# Designing a minibinder for a Flammeovirga Hpt domain-containing protein

Target: MKPNYFTTYTTIPLLKLKIWTEIQTFAINEYQLKGLVESFEQDLHDLINSARSGLKNDNQQCIFEAMHTLKGIAGTLGATRLHKMAQGAEKLSIKRLQEKRIIDQIEQCGNASLKAMNSSSE

Starting binder: EESLVNLVASIFRALLGEEEEEEISEEVVEEAALPVVESVEENGHISARALYEAIQDLRDALQ

Co-folded model of the target and the binder:
Amino acid sequence: MKPNYFTTYTTIPLLKLKIWTEIQTFAINEYQLKGLVESFEQDLHDLINSARSGLKNDNQQCIFEAMHTLKGIAGTLGATRLHKMAQGAEKLSIKRLQEKRIIDQIEQCGNASLKAMNSSSE
Amino acid sequence: EESLVNLVASIFRALLGEEEEEEISEEVVEEAALPVVESVEENGHISARALYEAIQDLRDALQ
Repeated sequence: MKPNYFTTYTTIPLLKLKIWTEIQTFAINEYQLKGLVESFEQDLHDLINSARSGLKNDNQQCIFEAMHTLKGIAGTLGATRLHKMAQGAEKLSIKRLQEKRIIDQIEQCGNASLKAMNSSSE
Repeated sequence: EESLVNLVASIFRALLGEEEEEEISEEVVEEAALPVVESVEENGHISARALYEAIQDLRDALQ
């Protein structure tokens, strides 16, 4: 049986609408929702940079901590594809992460998630 | 405040797949939501990290 790798995550939706619509409902003004999405964007940027630094410095713990945190934040906001990708990535060795450019794929997924969150306000 | 506490509770229930909510007292949820309340007071908006911290606190309280 072939293990699930990041290329197969495209079958998981970017947003779990059960969670994301709860956030939209309770964030009743546009300022609150925009601020939340901007804070997530900042967190994504910071965590991806930390993971890349860990790759450059051969620091597995740094990468694990970045992916573990990203997994938690993504799950909380309903970014379910990003959540699953980060969950898979936190278990992987540096060699595996580099071989498949997994951190790059997670960044691309995070950016797609942000785009989906922003476009849901249309 | 109360709407932020309700948000934290709603997200937590959605993540648990709607297991029994009565195992978590209203007081525990209010305490876990404090980082979210503080983020709004400091930043004028909800922060993603504060929301994550609140959910983690609720998960820890169940164990």

Every structure and change in binding described here is computed, not measured.

## 1. L7A and A48E

Problem: With L7A and A48E, is the binder predicted to hold the target more firmly?

Solution: No, less firmly. Shortening binder Leu7 loses target Ile23. Glu48 reaches target Ile73 and Leu77 but brings negative charge near Asp43. Either substitution could be responsible.

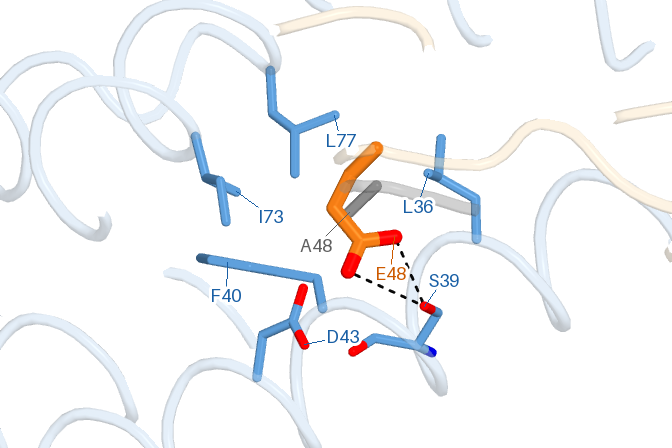
A48E near target Phe40 and Asp43, with the old side chain gray, the new one orange and target residues blue. Dashes in these pictures mark polar contacts in a single prediction; a bond that most other predictions lack is treated as absent in the text.

## 2. Y52H

Problem: What does Y52H do to predicted binding?

Solution: It leaves binding essentially unchanged. Histidine lies against target Gly72 and Ile73 as tyrosine does, suggesting that either ring suffices. Tyr52 stays.

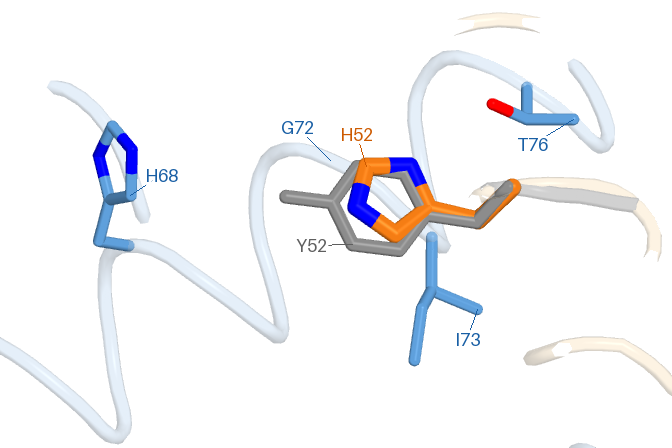
Y52H beside target Gly72 and Ile73.

## 3. L51K

Problem: Does L51K give the target a stronger predicted partner than the running best?

Solution: No, a far weaker one, with no reliable bound structure. Leu51, in the binder's fourth helix, touches target Thr76; lysine probably puts charge where a hydrophobic group is needed.

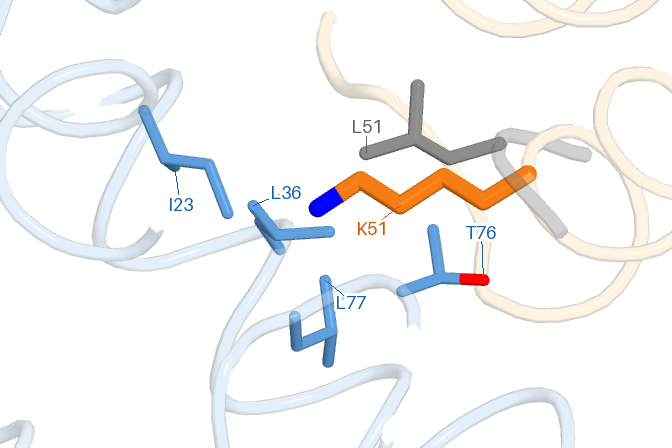
L51K overlaid on the earlier pose, near target Leu36 and Thr76.

## 4. R49L and L51G

Problem: Would R49L and L51G tighten the modelled grip?

Solution: No, they loosen it greatly, leaving the binder's placement uncertain. Leucine cannot replace Arg49's salt bridge to target Asp43, while glycine removes the side chain touching target Thr76 and may destabilize the helix. Their shares are unknown.

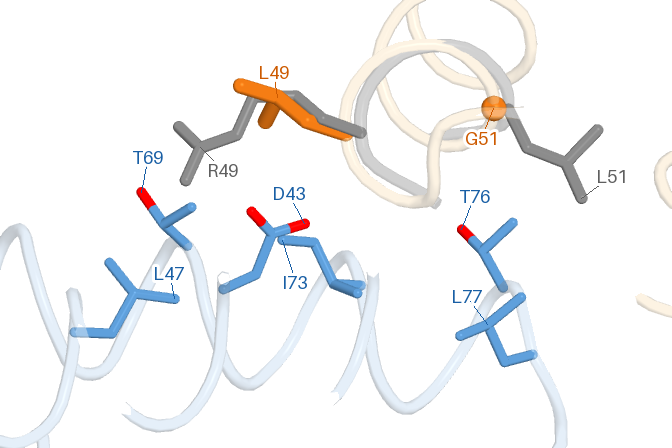
R49L and L51G with target Asp43 and Thr76.

## 5. A14R

Problem: How does A14R affect computed binding?

Solution: It makes little difference. This first-helix position trades contact with target Lys18 for a salt bridge to Glu22, possibly an even exchange. Ala14 remains.

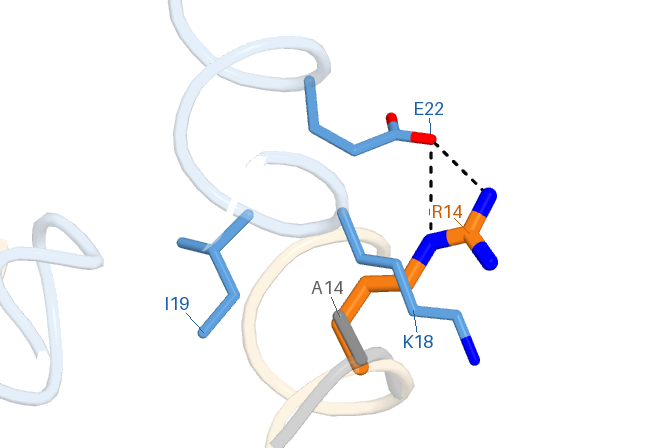
A14R near target Lys18 and Glu22.

## 6. A48F

Problem: Can you tell whether A48F makes a stronger predicted partner?

Solution: It makes a much weaker one, without a dependable pose. Binder Ala48 sits against target Phe40 while its backbone hydrogen-bonds to Ser39. Given the glutamate mutant too, this spot seems to need something small.

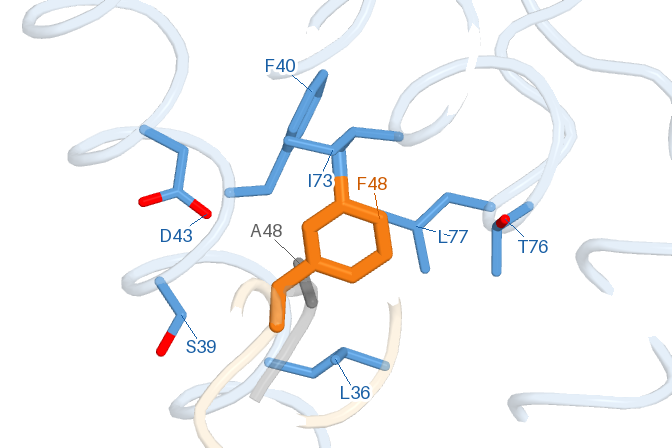
A48F near target Ser39 and Phe40.

## 7. S10A and E53R

Problem: Given S10A and E53R, is the binder expected to hold on more firmly?

Solution: Yes, more firmly, and this mutant becomes the running best. Ala10 keeps target Phe26 and adds Glu22, while binder Ser3 and Leu4 reach target Ile28. Alanine favors helices and may seat this one better. Position 53 makes no lasting target contact, but its contribution cannot be excluded.

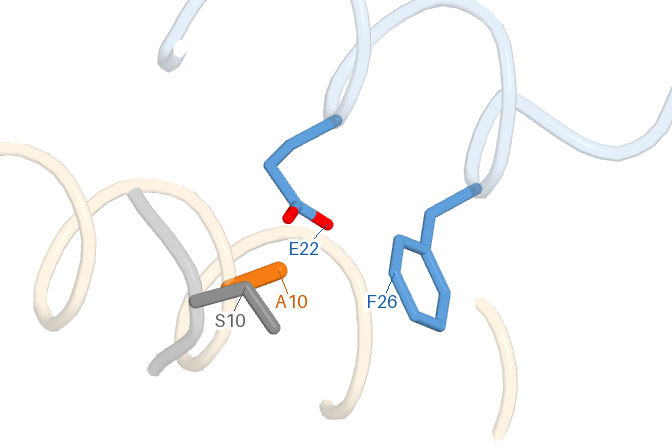
S10A beside target Glu22 and Phe26.

## 8. L15P

Problem: What effect does L15P have on predicted binding?

Solution: It impairs binding. Binder Leu15 rests on target Ile19, whereas proline only grazes Ile19 and Lys16. Proline may also distort the first helix.

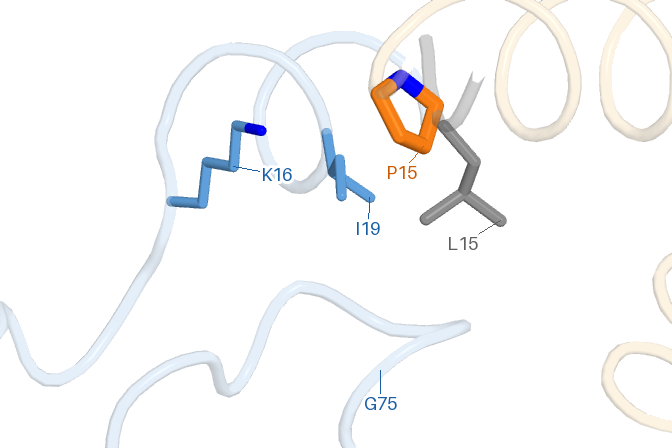
L15P near target Lys16 and Ile19.

## 9. L15V, V40I, A48R and I55L

Problem: Do L15V, V40I, A48R and I55L yield a stronger modelled partner?

Solution: No, a far weaker one, whose position cannot be trusted. Crowding by Arg48 would fit the earlier mutants there, though Val15 may also fall short of target Ile19. Binder Val40 and Ile55 have only marginal contacts to lose. No single cause is isolated.

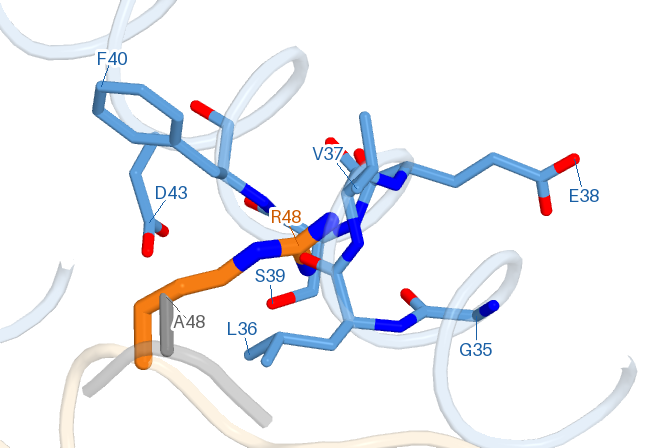
A48R overlaid on the earlier pose, near target Ser39, Phe40 and Asp43.

## 10. H45Y

Problem: Would H45Y make the predicted hold firmer?

Solution: No, it is about as firm as before. In this binder loop, tyrosine adds contact with target Tyr31 and Gln32 but gives up histidine's hydrogen bond to the Gly35 backbone. The first helix also loses target Ile28, so gains and losses may cancel. The mutant is not kept.

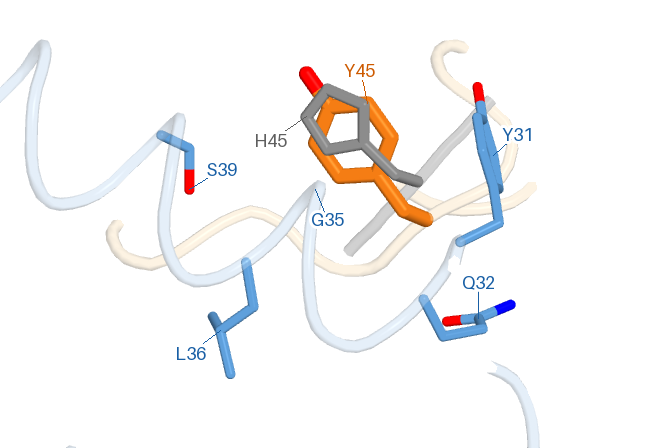
H45Y with target Tyr31, Gln32 and Gly35.

## 11. H45R

Problem: How does H45R change computed binding?

Solution: It enhances binding and joins the running best. Arginine also lacks the hydrogen bond, but lies along target Gly35 and Ser39. Its positive charge may suit nearby target Glu38, although no salt bridge appears.

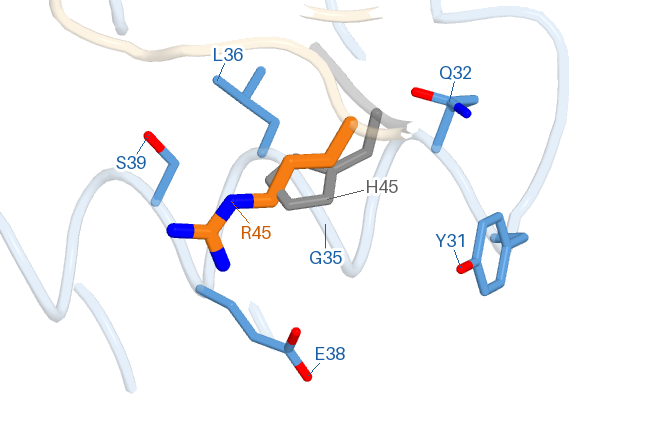
H45R near target Gly35, Glu38 and Ser39.

## 12. S3A, A14R, E18V and R45E

Problem: Could you check whether S3A, A14R, E18V and R45E produce a stronger predicted partner?

Solution: They produce a far weaker one. Glu45 brings like charge near target Glu38, Val18 loses the salt bridge to target Lys18, and the loop's backbone hydrogen bonds to target Gln32 disappear. Ala3 only brushes target Phe26, and Arg14's bridge to target Glu22 does not rescue the combination.

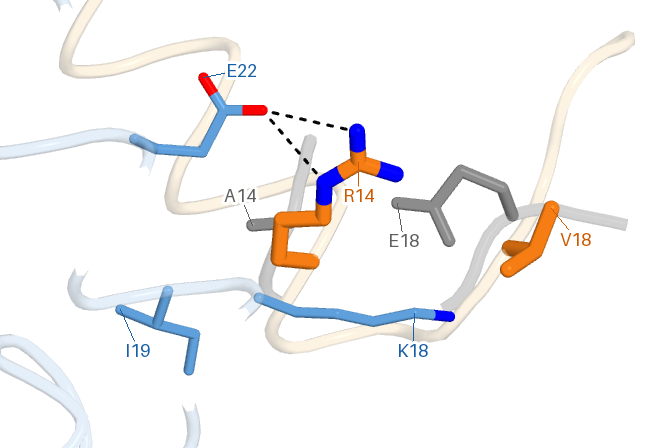
A14R and E18V near target Lys18 and Glu22.

## 13. E1S, S3R, E21S and S47E

Problem: With E1S, S3R, E21S and S47E, does the modelled binder grip more firmly?

Solution: Yes, more firmly, and all four enter the running best. Arg3 rests on target Ile28, which serine hardly reaches. Binder positions 1 and 21 have no consistent contacts, and 47 still only skims target Leu36 and Ser39. Arg3 is a plausible contributor, but is not tested alone.

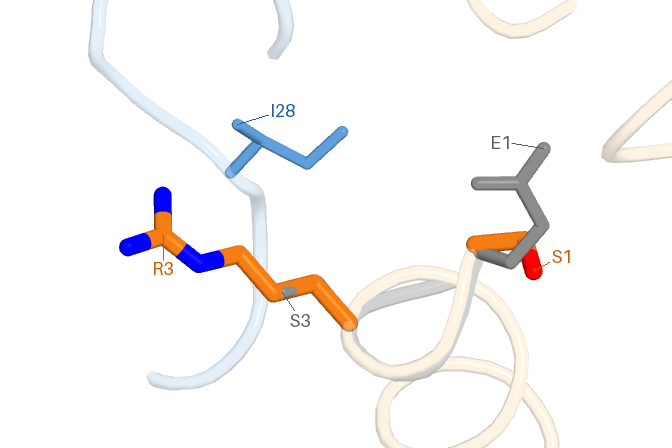
S3R and E1S with target Ile28.

## 14. A10Y and A14V

Problem: What do A10Y and A14V do to expected binding?

Solution: They impair it. Tyr10 hydrogen-bonds to the backbone of target Lys18 but leaves Phe26, while Val14 keeps alanine's contacts. The loop's hydrogen bonds to target Gln32 vanish, suggesting that added bulk shifts the binder.

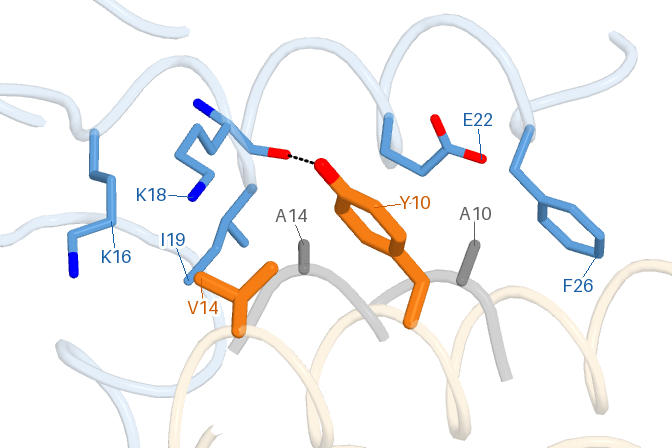
A14V and A10Y near target Lys18, Ile19, Glu22 and Phe26.

## 15. A10S, I24V, E47S and L58I

Problem: Do A10S, I24V, E47S and L58I give a stronger predicted partner than the running best?

Solution: No, a weaker one. Ser10 loses target Phe26, and binder Arg45 leaves target Gly35 and Ser39. Binder positions 24, 47 and 58 make little or no contact. This fits a preference for Ala10 without proving it.

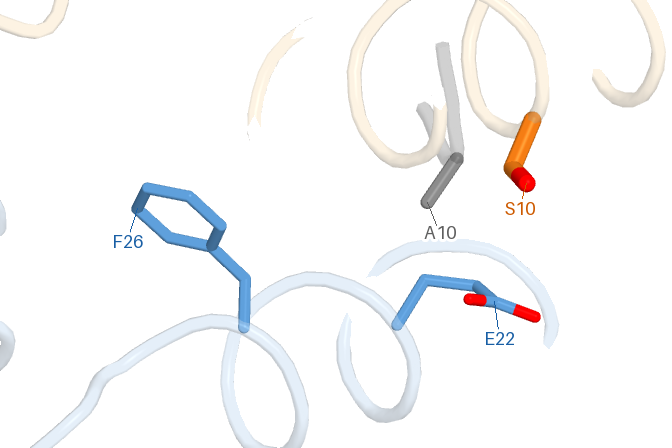
A10S beside target Glu22 and Phe26.

## 16. A10Y and E23P

Problem: Would A10Y and E23P strengthen the computed hold?

Solution: No, they weaken it greatly. Tyr10 again trades target Phe26 for the Lys18 backbone, and binder Gly44 loses its hydrogen bond to target Gln32. Pro23 has no steady target contact but may disrupt the binder's second helix.

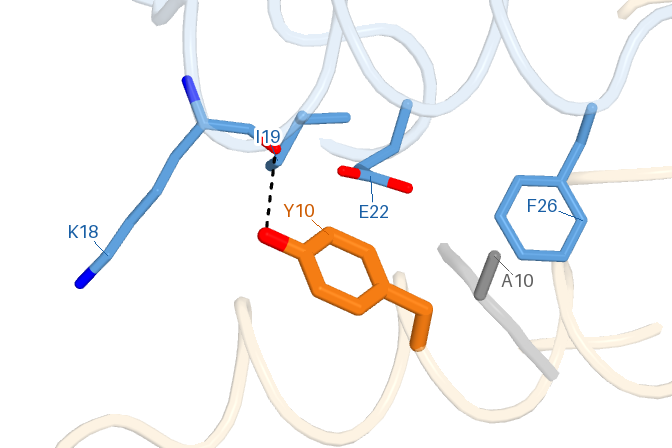
A10Y near target Lys18, Glu22 and Phe26.

## What this target wants

The best design is mutant 13, carrying E1S, S3R, S10A, E21S, H45R, S47E and E53R. Its interface is confidently modelled, and it is predicted to bind far better than the start.

Final binder: SERLVNLVAAIFRALLGEEESEEISEEVVEEAALPVVESVEENGRIEARALYRAIQDLRDALQ

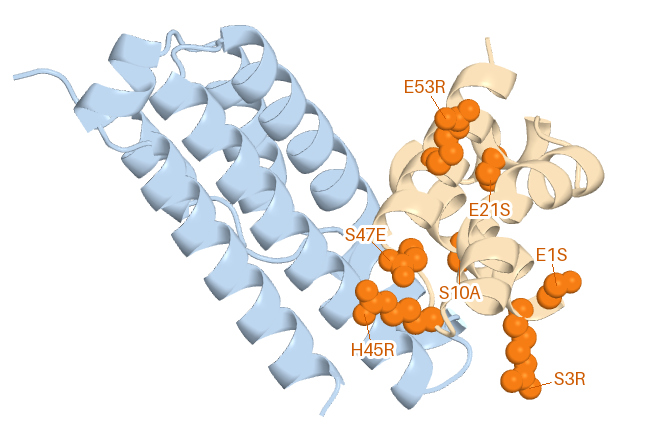
The final complex, with the target pale blue, the binder pale orange and side chains that differ from the start as orange spheres.

In the binder's first helix, the predictions favor hydrophobic Leu7, Ile11 and Leu15 against target Ile19, Ile23 and Phe26, with Arg3 and Leu4 on target Ile28. Alanine suits binder positions 10 and 14, though 14 tolerates arginine.

In the binder's loop, they favor Arg45 along target Gly35 and Ser39, with the backbones of Gly44 and Ile46 bonded to target Gln32. In the fourth helix, they favor small Ala48 against target Phe40, Arg49 paired with target Asp43, hydrophobic Leu51 by target Leu36, and a ring at 52 over target Gly72 and Ile73.

They most clearly disfavor bulk at binder position 48, lysine at 51 and proline at 15. Mutants with several substitutions also caution against tyrosine at 10 and negative charge near target Glu38 or Asp43.